The target is a DUF433 domain-containing protein from the PVC group.

Target sequence: MPTIFDQAQSMVAALPRQDRARLFVWMAADITDQLPGIDFDPRVCGGSARIAGTRIPVWSLESWRRLGADDAEILRNYPSLKSSDLVNAWRYVVRHSQEIDREIQENEAAD

Starting minibinder sequence: MSEASRRRLVRLTDRILRATDRYAARARRTPLDTPAGRRRYRRDRARFLRQLDRLEQRFFAAYFEAYLLA

In silico complex, binder last:
């Protein structure tokens, strides 16, 4: 009989890559209580959460990810960002999913 | 979880981030408007994804060890 440890490892190994990446971010956030590198300014992007020091809103990065882009593909298109910026963005998304969903929907509706 | 376990998880996280940054930098330099460039891009991506899978496997194993087998 596999142990609970063996079962958990098997479940993670069976996840699609996007889900494994999401789990990694959740677990990394679990070992820290902070949401560093995310900023808010009503004068920038309508006050939407953004990567600190940039005008790049978190919801726009999440939109790319939902279209199937992995972190490296996103970074290729955003030369000013580092992978830690994306981890910070994904930590924000995990903790504020309804806000990000709403912002993405609002952007699509404004078209 | 122990301090040693936490430090190990942080180190594995940093390795994953650095590997991703190195791959992204290489991908930025790879032309996608030629067939040779597109082949190189796909090859580099496949290599990176294999590296990522190995690092993530180590991270997940360390995480479960820290919480489930402590």
């Amino acid at each position: 009989m596999p142990t609970i440890f063996d079962q958990a490892q098997s479940m993670v190994a069976a996840l699609p890559r996007q889900d494994r990446a999401r789990l990694f971010v959740w677990m990394a956030a679990d070992i820290t209580d902070q949401l560093p590198g995310i900023d808010f300014d009503p004068r920038v992007c309508g006050g939407s959460a953004r990567i600190a020091g940039t005008r790049i809103p978190v919801w726009s990065l999440e939109s790319w990810r939902r279209l199937g882009a992995d972190d490296a593909e996103i970074l290729r298109n955003y030369p000013s960002l580092k992978s830690s910026d994306l981890v910070n963005a994904w930590r924000y998304v995990v903790r504020h999913s309804q806000e990000i969903d709403r912002e993405i929907q609002e952007n699509e509706a404004a078209d | 979880m122990s301090e040693a376990s936490r430090r190990r998880l942080v180190r594995l996280t940093d390795r994953i981030l650095r590997a991703t940054d190195r791959y992204a930098a290489r991908a930025r330099r790879t032309p996608l408007d030629t067939p040779a460039g597109r082949r190189r891009y796909r090859r580099d991506r496949a290599r990176f994804l294999r590296q990522l899978d190995r690092l993530e496997q180590r991270f997940f194993a360390a995480y479960f060890e820290a919480y489930l087998l402590a």

All structures here are predicted, and every effect on binding comes from a computed assessment of the interface rather than from an experiment.

## Mutant 1

Ala24Val+Ala27Tyr alters the binder's first helix, where Ala24 rests on target Leu75 and the Ala27 backbone hydrogen-bonds to target Arg76. Predicted affinity increases, and this mutant becomes the running best, the parent of each new mutant until one surpasses it.

Val24 adds a contact with target Ala72, while Tyr27 lies against target Ala72 and Arg76 and keeps the backbone bond. The larger side chains probably cover this patch better, outweighing a lost salt bridge between binder Arg45 and target Glu73.

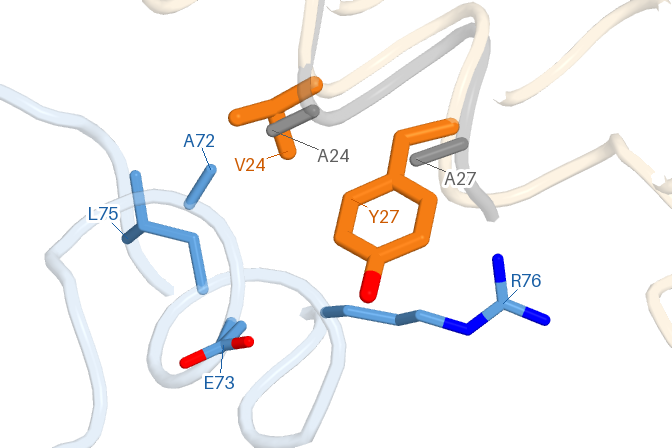
Ala24Val and Ala27Tyr, with old side chains in gray and new ones in orange, beside target Ala72, Glu73, Leu75 and Arg76 in blue. Dashes in these pictures mark polar contacts in a single prediction; some don't hold up in repeat predictions, and the text doesn't count them.

## Mutant 2

In the second helix, Glu56Asp+Leu68Glu changes a salt-bridge partner of target Arg20 and a leucine touching target Ile4. Predicted affinity decreases. Asp56, apparently too short for the bridge, hardly reaches Arg20. Glu68 puts a charge against nonpolar target Phe5, which binder Leu69 no longer contacts. Either change could be costly.

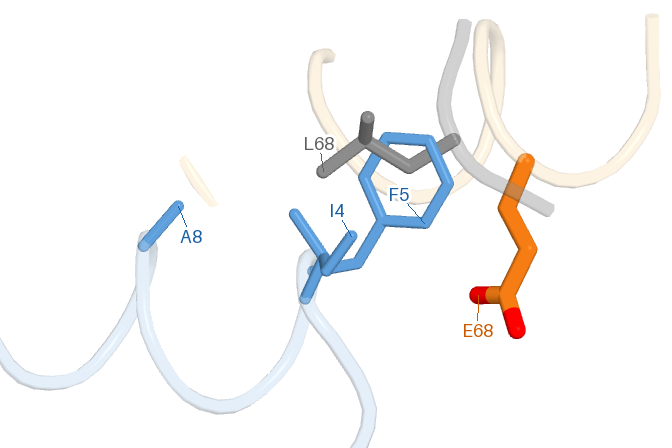
Leu68Glu with target Ile4, Phe5 and Ala8.

## Mutant 3

Thr13Ile+Tyr27Ala replaces a threonine on target Phe24 and the tyrosine on target Ala72 and Arg76. The result is a decrease in predicted affinity. Ile13 extends to target Ala28 and Ile31, but Ala27 only grazes Arg76, suggesting that the added packing cannot make up for the missing ring.

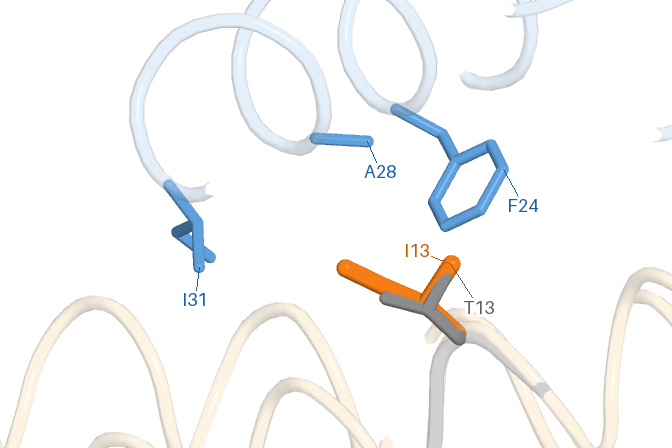
Thr13Ile with target Phe24, Ala28 and Ile31.

## Mutant 4

Val24Tyr+Tyr63Asn changes the valine on target Ala72 and Leu75, and a tyrosine that touches target Met27 and hydrogen-bonds to target Asp30. Predicted affinity decreases sharply, and the binder cannot be placed reliably. Tyrosine may crowd position 24, or asparagine may be too small and polar to cover Met27.

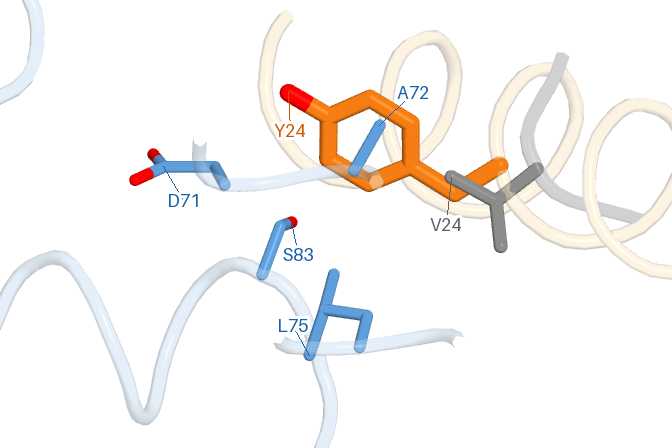
Val24Tyr near target Asp71, Ala72, Leu75 and Ser83.

## Mutant 5

In Tyr23Arg+Glu56Leu+Phe64Leu+Leu69Gly, the original Tyr23 touches target Ala72 and Glu56 pairs with target Arg20. Phe64 spans target Phe5, Ala8, Gln9, Val12 and Met27, and Leu69 also meets Phe5. Together, the mutations decrease predicted affinity.

Arg23 gains a salt bridge to target Asp70, but Leu56 trades its bridge for contact with target Phe24. Leu64 falls short of Val12 and Met27, and Gly69 scarcely meets Phe5. The lost charge pair is a plausible cause, as in mutant 2.

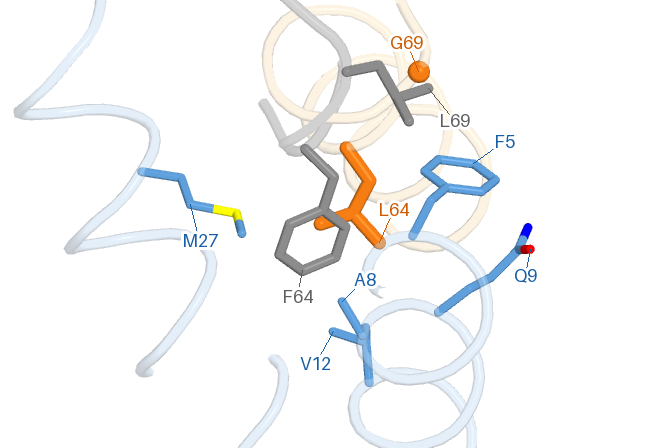
Phe64Leu and Leu69Gly with target Phe5, Ala8, Gln9, Val12 and Met27.

## Mutant 6

Tyr27His+Ala61Ile exchanges the ring on target Ala72 and Arg76 and enlarges an alanine that grazes target Phe5 and Gln9. Predicted affinity decreases. His27 hydrogen-bonds to Arg76 but leaves Ala72, while Ile61 remains peripheral. Binder Arg28 also loses bonds to the backbone of target Tyr78 and Leu81, so tyrosine may seat this region better.

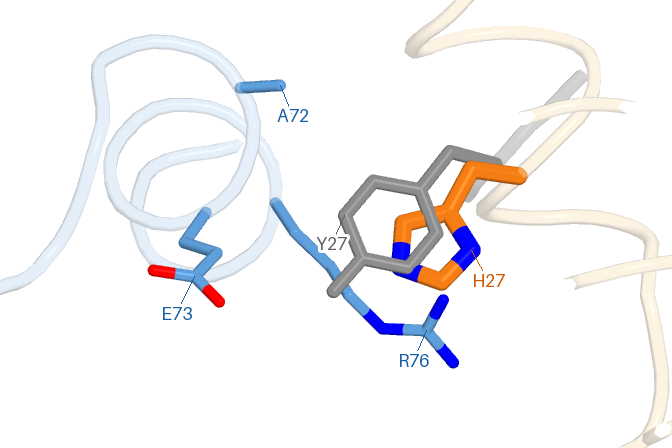
Tyr27His beside target Ala72, Glu73 and Arg76.

## Mutant 7

Tyr63Leu+Glu65Ile replaces the tyrosine at target Met27 and Asp30 and a glutamate lying against target Phe5. A large decrease in predicted affinity follows, with no dependable model of the complex. A leucine side chain cannot hydrogen-bond to Asp30, which may contribute, although Glu65Ile could also matter.

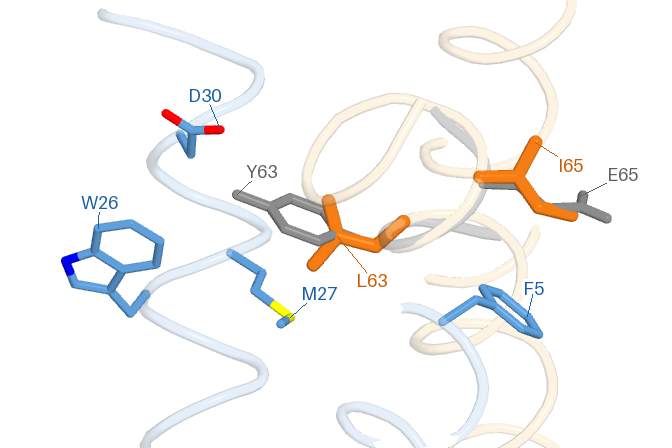
Tyr63Leu and Glu65Ile, overlaid on the running best's pose, with target Phe5, Trp26, Met27 and Asp30.

## Mutant 8

Thr30Gln+Leu49Asp+Ala61Gln+Leu68Met involves a loop residue whose backbone bonds to target Arg76, a leucine on target Arg17, the alanine near target Phe5 and Gln9, and the leucine on target Ile4. Predicted affinity is essentially unchanged, and the mutations are not kept. Gln61 now packs against its neighbours, and the others retain their partners, which may explain the tolerance.

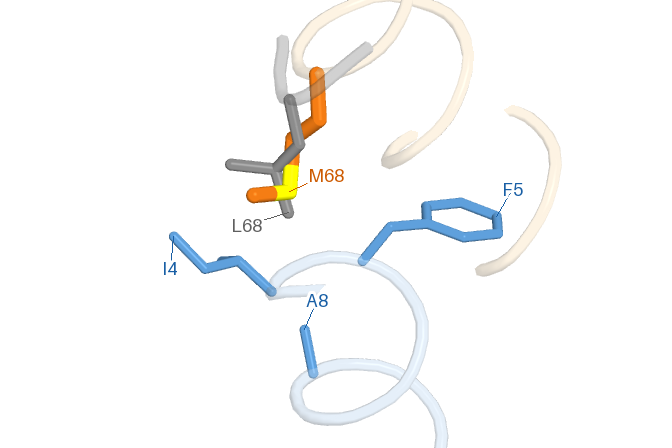
Leu68Met with target Ile4, Phe5 and Ala8.

## Mutant 9

Leu9Phe+Leu17Gln+Ala61Gly+Leu69Arg affects both helices. Leu9 touches target Ile31, Leu17 lies on target Ser83 and Ser84, Ala61 is peripheral, and Leu69 meets target Phe5. Predicted affinity decreases steeply, and the binding geometry becomes uncertain. Polar replacements for two leucines could weaken packing, and glycine could loosen the second helix.

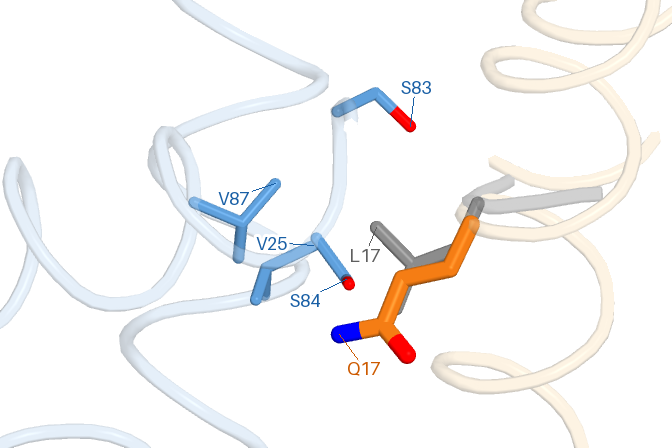
Leu17Gln near target Val25, Ser83, Ser84 and Val87.

## Mutant 10

Phe59Tyr+Leu68Phe modifies a ring on target Phe24 and Met27 and the leucine on target Ile4. The pair greatly decreases predicted affinity. No trustworthy structure is available to explain this, though a buried hydroxyl at position 59 or excess bulk at 68 is conceivable.

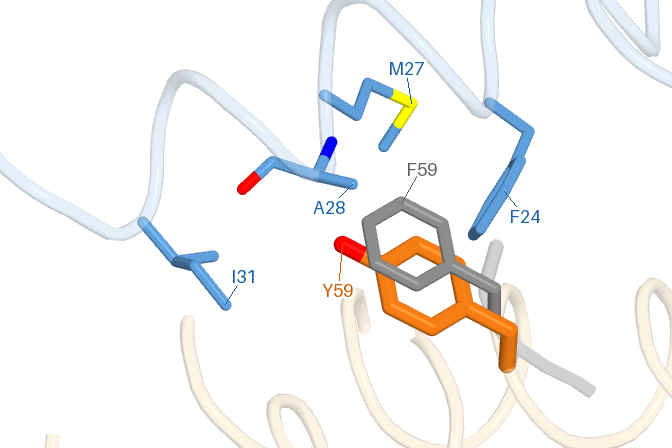
Phe59Tyr with target Phe24, Met27, Ala28 and Ile31.

## Mutant 11

Thr13Tyr+Tyr63Lys changes the threonine on target Phe24 and the tyrosine at target Met27 and Asp30. Predicted affinity decreases strongly, and the new contacts cannot be assigned. Lysine could in principle pair with Asp30, so the outcome may reflect the loss of tyrosine's particular fit, or crowding at position 13.

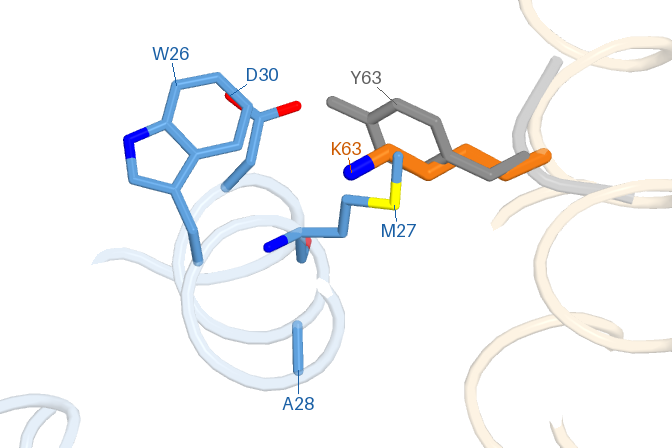
Tyr63Lys, overlaid on the running best's pose, with target Trp26, Met27, Ala28 and Asp30.

## Mutant 12

Leu32Lys+Asp53Trp replaces a loop leucine on target Arg76 and an aspartate bridging target Arg17 and Arg20. There is a large decrease in predicted affinity. Lys32 makes no lasting contact, and Trp53 lies against Arg20 without either bridge. Binder Arg45 also parts from target Asp70, and binder Tyr27 from target Ala72. Poorer charge matching with the arginines is a likely cause.

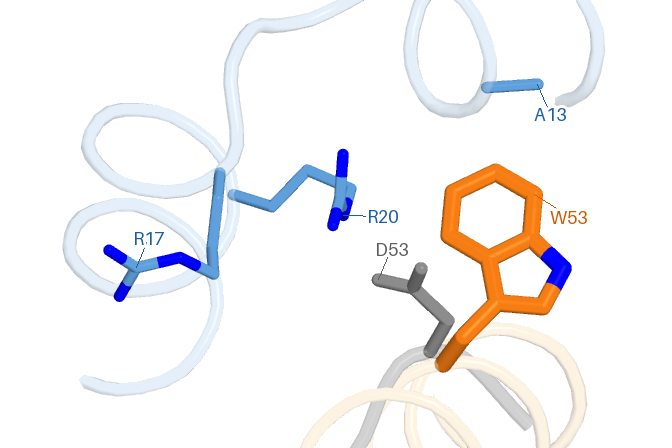
Asp53Trp beside target Ala13, Arg17 and Arg20.

## Mutant 13

Arg28Pro+Leu32Lys+Leu49Ile+Leu52Phe removes an arginine that hydrogen-bonds to the backbone of target Leu75, Tyr78 and Leu81. Leu32 rests on target Arg76, while Leu49 touches target Arg17 and Leu52 skims it. Predicted affinity decreases markedly.

Ile49 keeps its contact, but Pro28 makes none of the bonds, Lys32 and Phe52 find no stable partner, and binder Tyr27 loses its packing. Proline may also distort the helix.

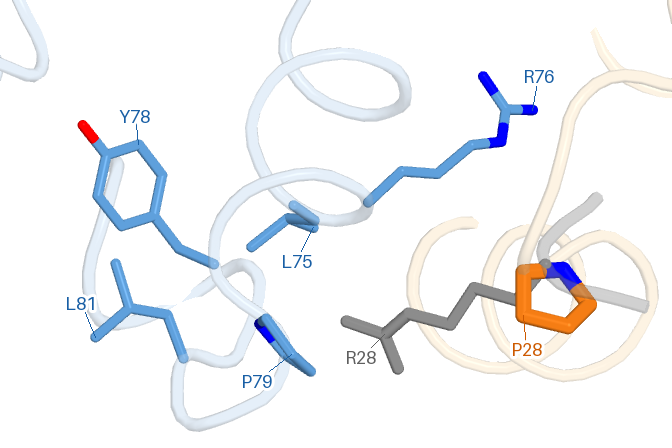
Arg28Pro with target Leu75, Arg76, Tyr78, Pro79 and Leu81.

## Mutant 14

Ser5Ala+Val24Ala+Phe64Leu+Leu69Gly trims a serine outside the interface, the valine on target Ala72 and Leu75, and two residues on the patch around target Phe5. Predicted affinity stays about level, so the running best stands.

Ala24 retains both partners. Leu64 and Gly69 contact less of the target, but binder Leu68 now meets Phe5, perhaps compensating. Mutant 5 shares these last two mutations, so its decrease more likely involves Tyr23Arg or Glu56Leu.

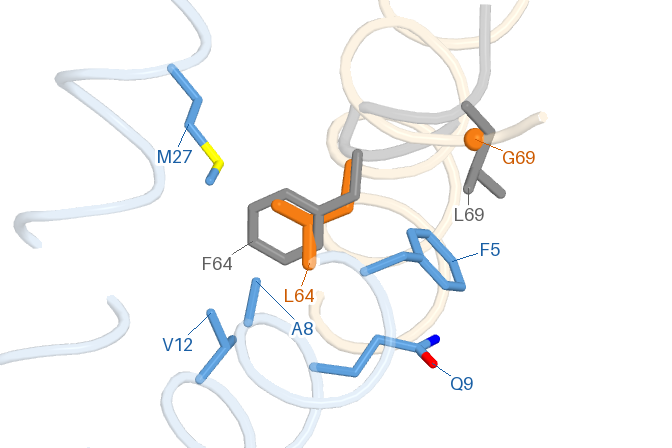
Phe64Leu and Leu69Gly beside target Phe5, Ala8, Gln9, Val12 and Met27.

## Mutant 15

In Val10Ile+Ala61Thr+Phe64Leu+Tyr67Arg, the original Val10 skims target Ile31 and Ala61 skims target Phe5 and Gln9. Phe64 covers the Phe5 patch, and Tyr67 hydrogen-bonds to target Asp30. Predicted affinity increases greatly, and all four mutations enter the running best.

Arg67 forms a salt bridge with Asp30, whereas Ile10 and Thr61 remain marginal and Leu64 gives up target Val12 and Met27. The new charge pair is the most plausible source of the gain, although no mutant isolates it.

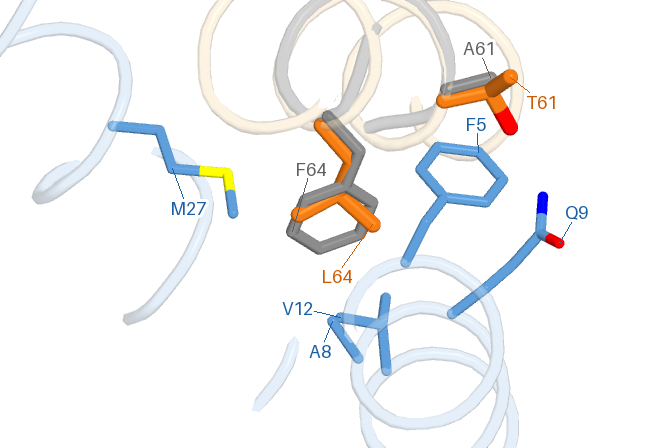
Phe64Leu and Ala61Thr with target Phe5, Ala8, Gln9, Val12 and Met27.

## Mutant 16

Leu17Arg+Tyr27Leu+Tyr63Phe+Leu64Tyr alters four contacts: Leu17 with target Ser83, Ser84 and Val87; Tyr27 with target Ala72 and Arg76; Tyr63 with target Met27, Asp30 and Ile31; and Leu64 with target Phe5, Ala8 and Gln9. Against the new running best, predicted affinity decreases sharply, and no reliable arrangement emerges. Losing the Tyr63 hydroxyl or placing a charge at position 17 could contribute.

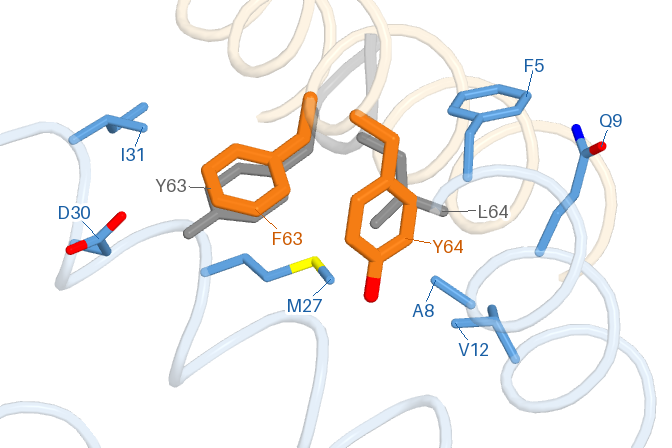
Tyr63Phe and Leu64Tyr, overlaid on the running best's pose, with target residues including Phe5, Met27, Asp30 and Ile31.

## Mutant 17

Tyr27Met+Leu32Ser+Asp53Arg+Leu68Lys replaces two residues on target Arg76, the aspartate pairing with target Arg17 and Arg20, and the leucine on target Ile4 and Phe5. The combination decreases predicted affinity substantially and leaves the binder's position in doubt. Repulsion between Arg53 and the target arginines is plausible, as is lost nonpolar packing at the other sites.

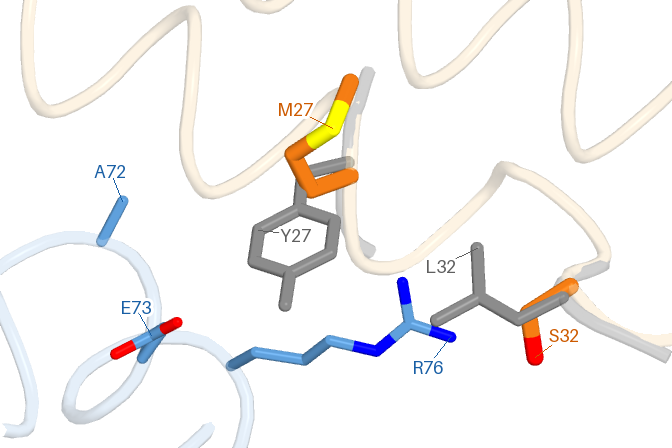
Tyr27Met and Leu32Ser, overlaid on the running best's pose, with target Ala72, Glu73 and Arg76.

## The resulting design and the target's preferences

Mutant 15 is the best design overall, with predicted affinity far above that of the starting binder. It carries Val10Ile+Ala24Val+Ala27Tyr+Ala61Thr+Phe64Leu+Tyr67Arg.

Final sequence: MSEASRRRLIRLTDRILRATDRYVARYRRTPLDTPAGRRRYRRDRARFLRQLDRLEQRFFTAYLEARLLA

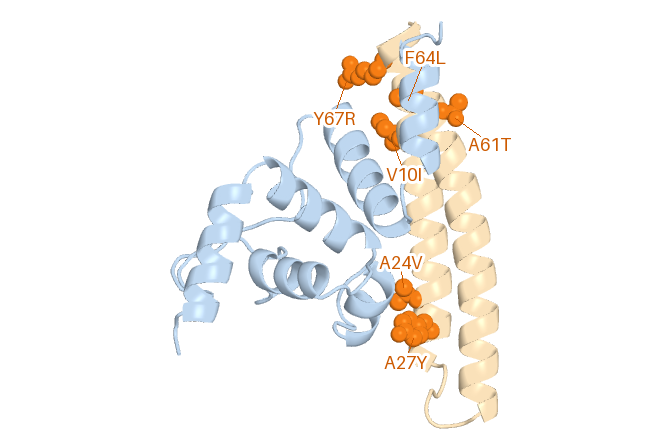
The final complex, with the target in pale blue, the binder in pale orange and side chains that differ from the start as orange spheres.

The predictions favor a nonpolar core bordered by matched charges, although each positional preference is inferred from mutations made in groups. Binder Phe59 and Phe60 cover target Phe24 and Met27, and leucines at 64 and 68 suit the patch around target Phe5. Target Asp30 is best served by binder Tyr63 and Arg67, while target Arg17 and Arg20 favor acidic partners, Asp53 for both and Glu56 for the latter. In the first helix, the predictions favor Leu17 against target Ser83 and Val87, a small nonpolar residue at 24, Tyr27 across target Ala72 and Arg76, and Arg28 bonded to the target backbone.

Binder positions 30, 49 and 61 appear more permissive. The predictions argue against replacing Tyr63, removing or reversing the charge at 53, introducing proline at 28, or putting charged residues at the packing positions 17, 32 and 68.